Our target is a bacterial protein containing a PhoD-like phosphatase N-terminal domain, and the sequence here may cover just one domain. Its site is a stretch of strands and neighbouring loops, where hydrophobic side chains lie among charged ones.

Here is the target: MTMFDLKRRRLVQAEGAGFLLPGLAPAVIASVKDRPQLTDGVQSGDLMGDRAMVWSRCDRPARMVVEWDTRSMFTNPRRLVSQLADAGSDFTARVELSGLPVDQAIFYRVQFEDAQTGVSSEPWLGHLRSEPS

We start from this 87-residue minibinder: EIQVLAKEWIGDAWVIGVKFEDEFPIQVWTKDEEERKKLISWLKGKEVEVQPDSFAAKLSLEEIKEYIEKVAELFGYDGEIEIHPPQ

Predicted starting complex, target first:
Amino acid sequence: MTMFDLKRRRLVQAEGAGFLLPGLAPAVIASVKDRPQLTDGVQSGDLMGDRAMVWSRCDRPARMVVEWDTRSMFTNPRRLVSQLADAGSDFTARVELSGLPVDQAIFYRVQFEDAQTGVSSEPWLGHLRSEPS
Amino acid sequence: EIQVLAKEWIGDAWVIGVKFEDEFPIQVWTKDEEERKKLISWLKGKEVEVQPDSFAAKLSLEEIKEYIEKVAELFGYDGEIEIHPPQ
């Protein structure tokens, strides 16, 4: 049984990428394991004037990237990058959004980038309402 | 309010379609420039906003489904992608 399984694996690999799907399906599966994971979702709040905080936690050393805009298509996003989230911060990161226009929806998207590989997590899409003037 | 209609990793691209008011923007994140250019080329005649690692476009609900299926075909993605009708 074990020898048969080894022959089958070698045969599949020897037939090349075409048999393993031209779209690099094995690499897609491996890239899922290589992606940072958000362990506690994303929280936003601590609204004060034109400022807000965005907080998250990662499963590995990474930097949190936050982009925000008043448009849902992120026509002109502002981009912020946290300090490295690592064991020293229990893998938490936060950024302060500032210059928020008053009393409107603020759209944001959050990703972690692996500190060694640069591989990105899934984006988290969120929103908050800025304070009235 | 934002309502997520579909989201999925397809290849190295993250694709999300949402409903916002009467619009149905689709947003795509991919760091590979050649893939991004290819994916944008399928949006001829649409309003597209391009950023270094992403782009967004205004589509119809039916066009979101068609676009996601084309992206899946490009990457050889055979997983299930659910598209939820707007509420």

All the structures and binding effects are computed rather than measured, so they may be mistaken. In each round, a script mutates the working design, meaning the best binder so far, and we compare the two.

## Round 1: Position 27

We begin with p.Gln27Lys, which is predicted to weaken binding. On binder strand 3, Gln27 rests against the target's Phe74 and hydrogen-bonds to its Arg109 and Ser72 backbone. With lysine, the binder cannot be placed reliably, perhaps because a positive charge is unwelcome beside that arginine. We keep the starting design.

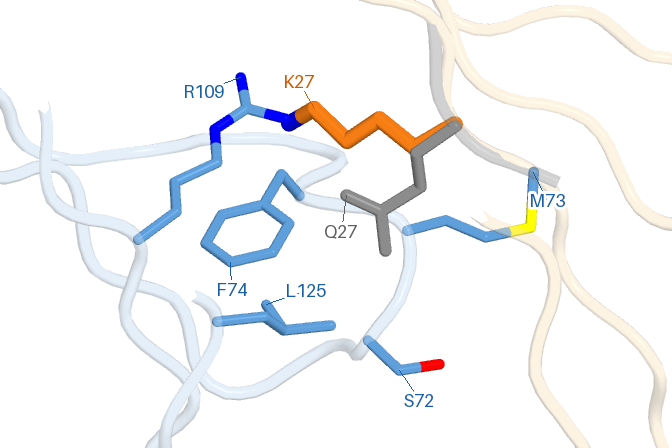
Here p.Gln27Lys is overlaid on the earlier pose, with the old side chain gray, the new one orange, and target residues including Ser72, Phe74 and Arg109 blue. Only one of the repeated predictions is pictured each time, with dashes for its possible hydrogen bonds; the discussion ignores those that don't recur across predictions.

## Round 2: Position 16

Next, p.Ile16Met is predicted to strengthen binding. Both side chains reach from strand 2 to target Leu125, and flexible, unbranched methionine may fit it better. The gain comes even though binder Gln27 loses touch with target Phe74 and Arg109. Met16 joins the working design.

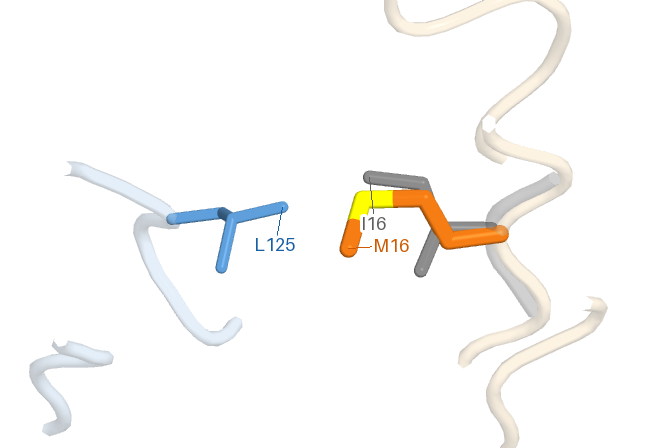
We see p.Ile16Met beside target Leu125, with the old binder overlaid on the new pose.

## Round 3: Positions 35, 51, 73 and 74

Together, p.Glu35Phe + p.Gln51Asn + p.Glu73Asp + p.Leu74Pro are predicted to weaken binding greatly, and we discard them. Of these binder residues, only Gln51 on strand 4 is well engaged, hydrogen-bonding to the target's Phe74 and Thr75 backbone and touching its Pro77. The variant has no dependable pose. Proline may disrupt helix 2, but we cannot single out a culprit.

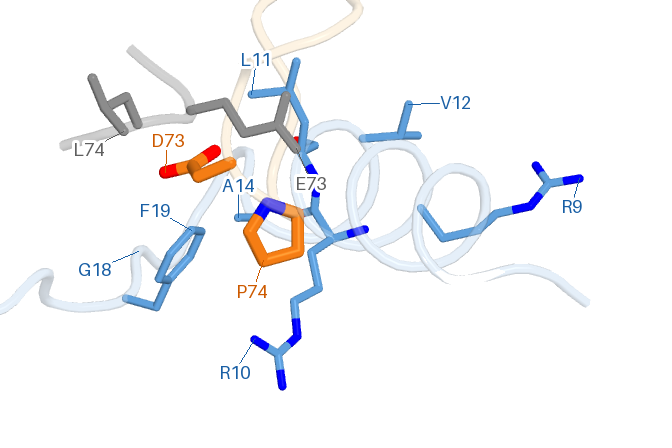
The pair p.Glu73Asp + p.Leu74Pro appears on the earlier pose, with target residues including Arg9 through Val12.

## Round 4: Position 31

With p.Lys31Phe, the prediction is much weaker binding. This binder loop lysine forms a salt bridge with the target's Glu113 and hydrogen bonds to its Ser120 and Gly118 backbone. Phenylalanine yields no convincing complex, possibly because a bulky ring is hard to accommodate in this polar spot. Lysine stays.

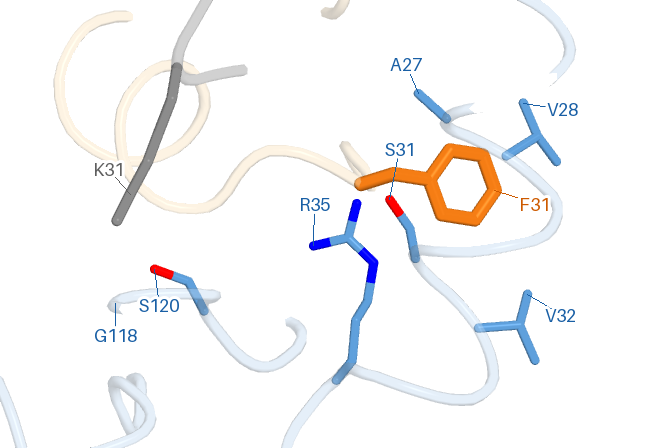
On the earlier pose, p.Lys31Phe is shown with target residues including Arg35, Gly118 and Ser120.

## Round 5: Position 14

The mutation p.Trp14Val is predicted to weaken binding sharply. On strand 2, the tryptophan lies against target Glu122 and Pro123, whereas valine leaves the binder's placement uncertain. A small, branched side chain probably cannot cover that surface as a flat ring does. We set it aside.

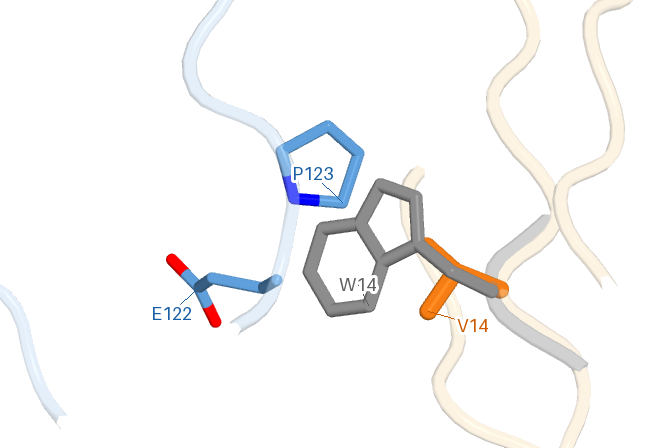
Target Glu122 and Pro123 accompany p.Trp14Val, overlaid on the earlier pose.

## Round 6: Position 74

Now p.Leu74Asn leaves predicted binding about the same. The helix 2 leucine only grazes target Leu21, and asparagine makes no lasting contact in a shifted pose. There seems to be little to lose here. The working design stands.

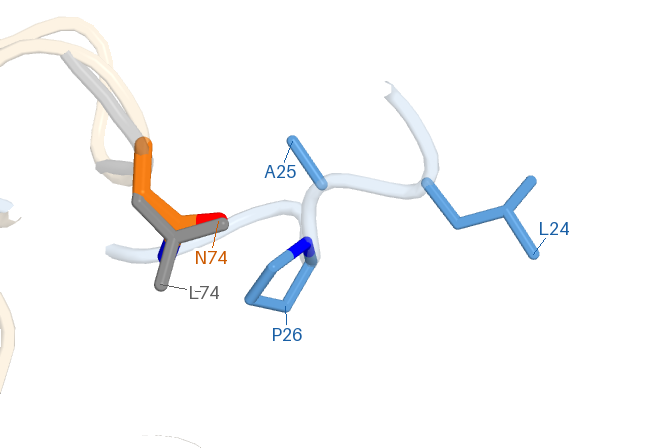
In the new pose, p.Leu74Asn appears with target Leu24, Ala25 and Pro26.

## Round 7: Position 14

The mutation p.Trp14Phe is predicted to strengthen binding greatly, and we adopt it. Phenylalanine covers target Glu122 and Pro123, as tryptophan does. Elsewhere, binder Lys7 gains packing and a salt bridge with target Glu122, and binder Gln27 regains target Phe74. Meanwhile, binder Phe20 and Pro25 let go of target Ser72 and Met73, respectively. Recalling valine, we can infer that this position favors an aromatic ring, and that a compact one may let its neighbours settle better.

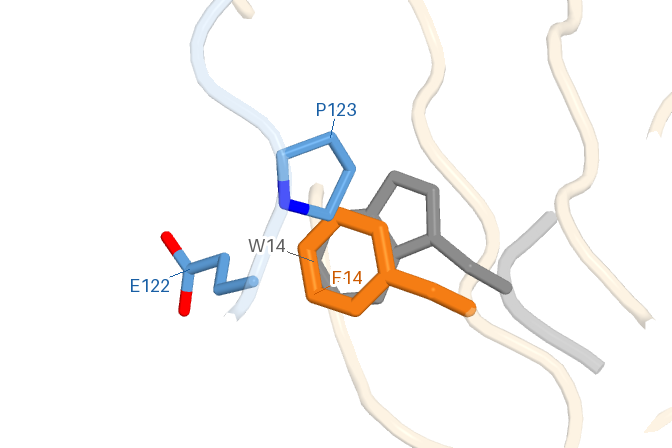
This view shows p.Trp14Phe with target Glu122 and Pro123.

## Round 8: Position 27

For p.Gln27Met, the prediction is stronger binding. Methionine gives up the hydrogen bond to the target's Ser72 backbone, keeps contact with its Phe74 and reaches its Leu125. A nonpolar chain plausibly suits these greasy neighbours better than glutamine or lysine. Binder Phe20 and Pro25 also recover their contacts, and binder Glu80 meets target Arg8. We carry Met27 forward.

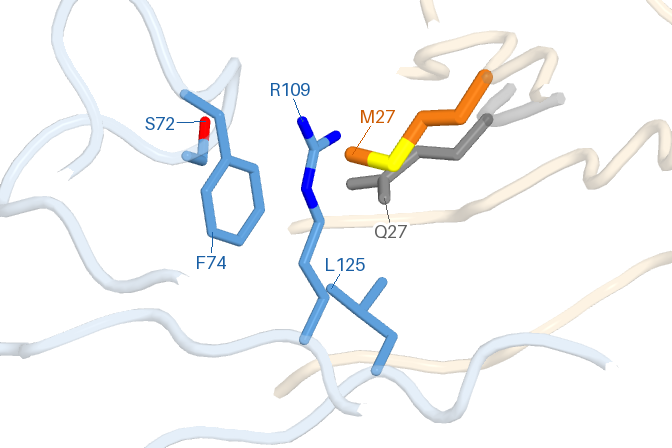
Around p.Gln27Met are target Ser72, Phe74, Arg109 and Leu125.

## Round 9: Position 67

On helix 2, p.Tyr67Ile is predicted to weaken binding substantially. Neither residue steadily touches the target. The pose moves, with binder Trp9 gaining target Ser121 and binder Lys31 losing its hydrogen bond to target Ser120. These contacts hardly explain so large a drop, though tyrosine might support the binder's own fold. We retain it.

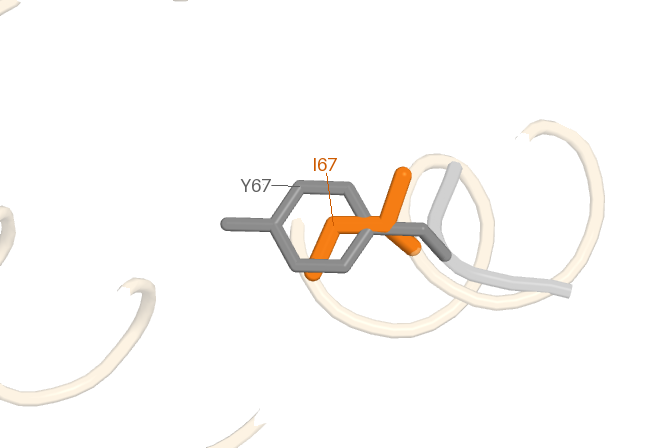
The new pose shows p.Tyr67Ile, with no target residue near enough to draw.

## Round 10: Position 49

Predicted binding is essentially unchanged by p.Glu49Val. This strand 4 position trades contact with target Thr75 for target Met73, while the pose shifts and binder Met27 loses target Phe74. Gains and losses may cancel, and we leave the working design alone.

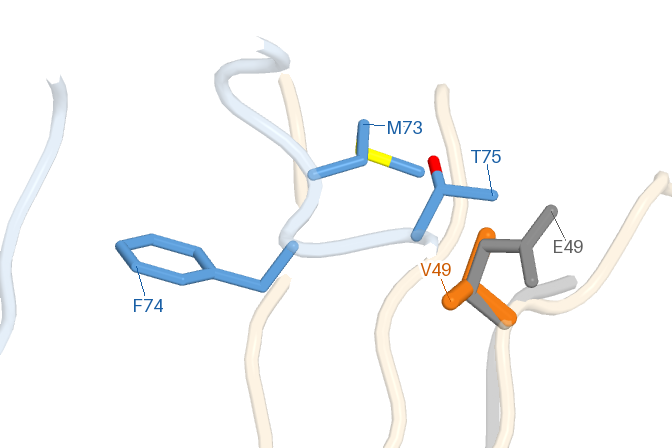
Here p.Glu49Val sits near target Met73, Phe74 and Thr75.

## Round 11: Positions 8, 25, 49 and 51

Together, p.Glu8Gln + p.Pro25Ile + p.Glu49Val + p.Gln51Asn are predicted to strengthen binding, and all enter the working design. Binder position 8 still has no steady partner, and Ile25 on strand 3 takes over proline's contact with target Met73. Binder Val49 touches both target Met73 and Thr75, where glutamate reaches only the latter. Binder Asn51 keeps target Pro77 and the hydrogen bond to the target's Phe74 backbone, but loses the one to its Thr75.

As the pose adjusts, binder Lys31 picks up a salt bridge with target Glu113, and binder Glu80 leaves target Arg8. More hydrophobic cover around target Met73 may help, but no single mutation earns the credit, and Val49 alone makes little difference.

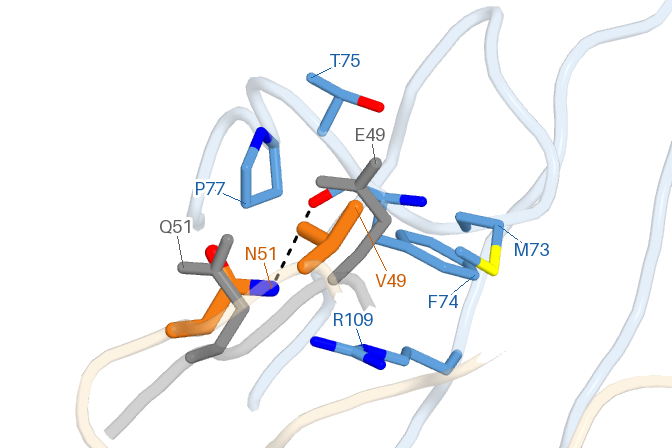
We see p.Gln51Asn + p.Glu49Val with target Met73, Phe74, Thr75, Pro77 and Arg109.

## Round 12: Position 9

With p.Trp9Glu, predicted binding holds roughly level. The strand 1 tryptophan lies across target Arg35, Ser121 and Glu122, while glutamate touches only the arginine and forms a salt bridge with it. In the shifted pose, binder Lys7 and Met16 also reach target Pro123. These additions may offset the lost ring, but we keep Trp9.

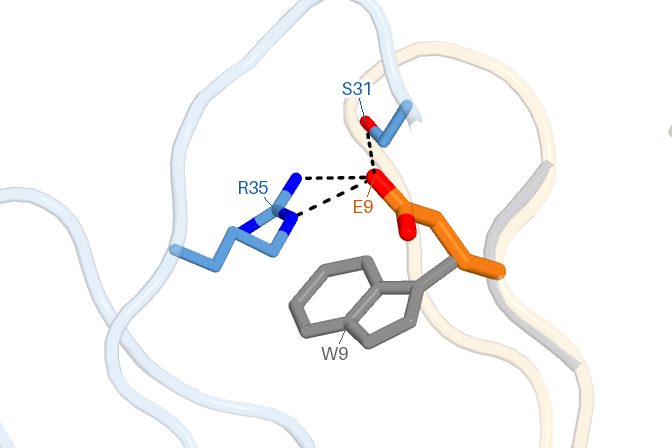
Target Ser31 and Arg35 are drawn with p.Trp9Glu in the new pose.

## Round 13: Positions 27, 31, 47 and 77

The combination p.Met27Leu + p.Lys31Pro + p.Glu47Ala + p.Tyr77Leu is predicted to weaken binding severely, so we drop it. No trustworthy pose emerges. Branched leucine may fit target Phe74 and Leu125 less well than methionine, and proline removes lysine's polar tip while constraining its loop. Binder loop residues Glu47 and Tyr77 have little or no contact to lose, but we cannot separate the effects.

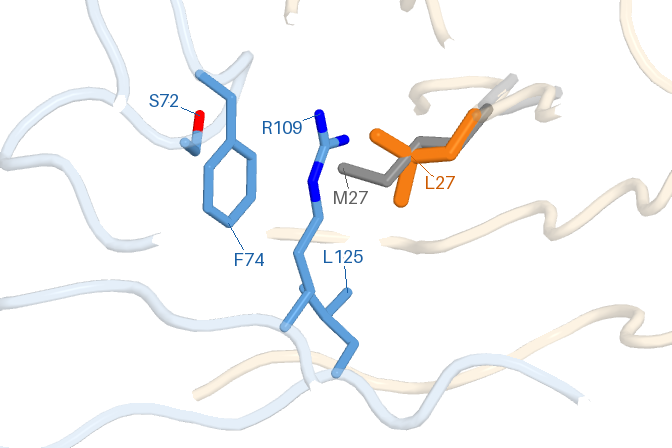
On the earlier pose, p.Met27Leu lies among target Ser72, Phe74, Arg109 and Leu125.

## Round 14: Position 31

The mutation p.Lys31Ile makes little difference to predicted binding, and we do not adopt it. The pose shifts, and isoleucine replaces none of lysine's links to target Glu113, Gly118 and Ser120. Those links therefore seem dispensable here. Phenylalanine's poor showing may reflect its shape, or the earlier design that carries it.

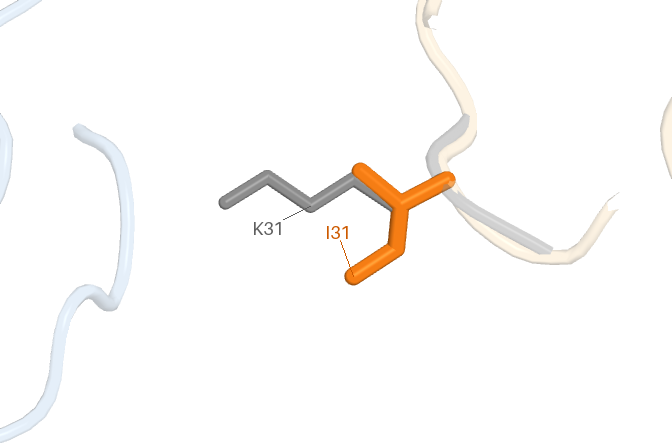
Here is p.Lys31Ile in the new pose, with no target residue within drawing distance.

## Round 15: Positions 9, 29, 74 and 83

Much weaker binding is predicted for p.Trp9Lys + p.Trp29Leu + p.Leu74Val + p.Ile83Trp, and we pass over the set. Without a credible pose, we can only suggest causes. Binder Lys9 could repel target Arg35, and Leu29 removes the strand 3 ring that covers target Arg109 and Pro123. A tryptophan in the binder's loop at 83 could crowd target Leu6, while its position 74 has no steady contact to lose.

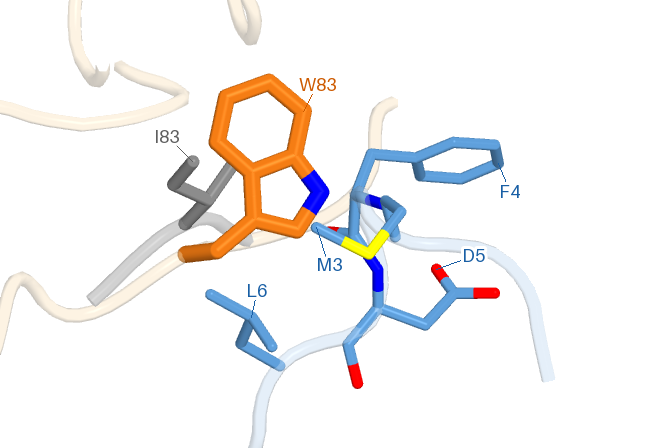
Overlaid on the earlier pose, p.Ile83Trp appears with target Met3, Phe4, Asp5 and Leu6.

## Round 16: Position 82

Next, p.Glu82Val leaves predicted binding much as it is. This loop glutamate merely brushes target Lys7, and valine finds no stable partner as the pose moves. The position looks peripheral, and glutamate remains.

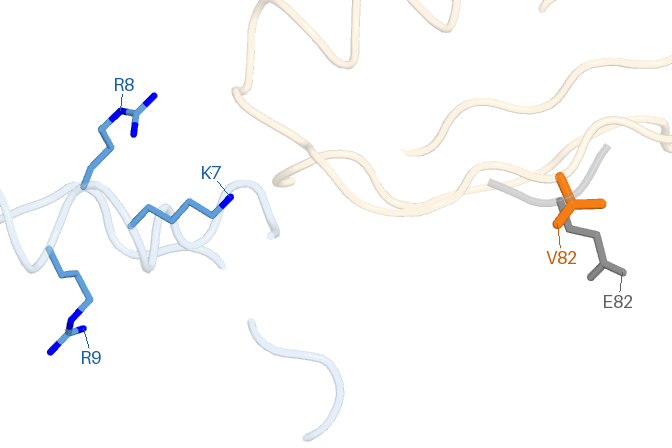
This view places p.Glu82Val beside target Lys7, Arg8 and Arg9.

## Round 17: Positions 18, 56, 77 and 80

Combined, p.Val18Ile + p.Ala56Phe + p.Tyr77Glu + p.Glu80Gln are predicted to weaken binding greatly. Binder position 18 still touches target Leu125, position 77 stays unengaged, and position 80 exchanges target Val12 for a glancing contact with target Arg10. On strand 5, alanine touches only target Met73, while phenylalanine adds target Phe74 and Arg109.

The pose shifts, binder Asn51 hydrogen-bonds to target Arg109, and binder Met27 loses target Phe74. The new ring may be crowding this patch, though its effect is not isolated. We keep none of these mutations.

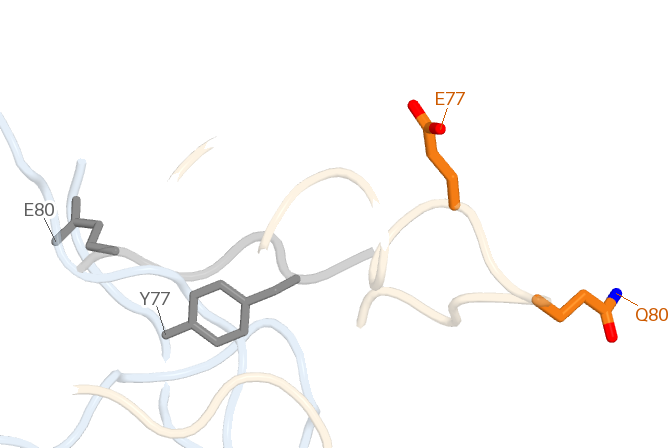
The pair p.Glu80Gln + p.Tyr77Glu appears in the new pose, with no target residue close enough to show.

## Round 18: Positions 9, 65, 84 and 86

The set p.Trp9Asp + p.Lys65Ile + p.His84Gln + p.Pro86Val is predicted to weaken binding, so the working design stays. Binder Asp9 replaces broad ring packing with a salt bridge to target Arg35, but sits near the negative target Glu122. Of the previously unengaged binder positions, Ile65 meets target Leu11, Gln84 skims target Ala14, and Val86 stays free.

In the shifted pose, binder Glu47 gains target Met73, while binder Lys31 loses target Glu113 and Ser120. Since glutamate is tolerated at position 9, negative charge alone is an unlikely explanation.

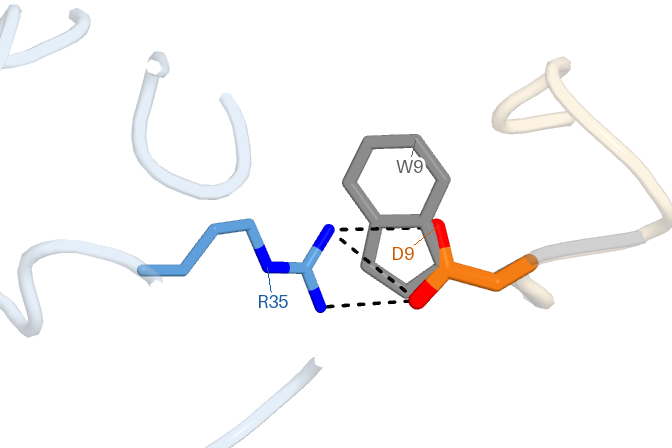
We see p.Trp9Asp with target Arg35 in the new pose.

## What this target wants

The best design comes from round 11 and is predicted to bind far more strongly than the start, with a confidently modelled interface. It carries p.Glu8Gln + p.Trp14Phe + p.Ile16Met + p.Pro25Ile + p.Gln27Met + p.Glu49Val + p.Gln51Asn.

Here is its sequence: EIQVLAKQWIGDAFVMGVKFEDEFIIMVWTKDEEERKKLISWLKGKEVVVNPDSFAAKLSLEEIKEYIEKVAELFGYDGEIEIHPPQ

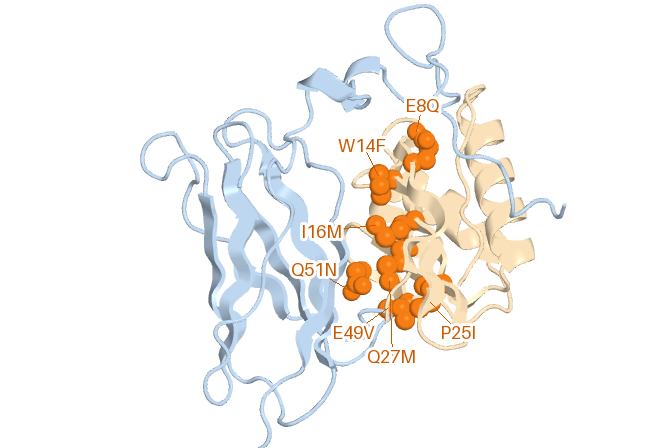
The whole final complex shows the target in pale blue and the binder in pale orange, with side chains that differ from the start as orange spheres.

The predictions favor a largely hydrophobic sheet with carefully sized side chains. The clearest preferences are a compact aromatic at binder position 14, over target Glu122 and Pro123, and flexible nonpolar chains at binder positions 16 and 27, against target Leu125 and, for 27, target Phe74. Binder Ile25, Val49 and Asn51 line the target loop from Met73 to Pro77, although their benefit appears only as part of a group.

Binder Ile2 and Phe20 cover target Phe107, and binder Trp29 and Ser54 engage target Arg109, but none is tested alone. Binder positions 9 and 31 allow some latitude, tolerating glutamate and isoleucine respectively.

In the binder, the predictions argue against valine at 14, lysine at 27, phenylalanine at 31 and isoleucine at 67, even though that helix position makes no steady contact. More tentatively, they discourage proline in helix 2, a bulky ring at 56 and giving up the ring at 29.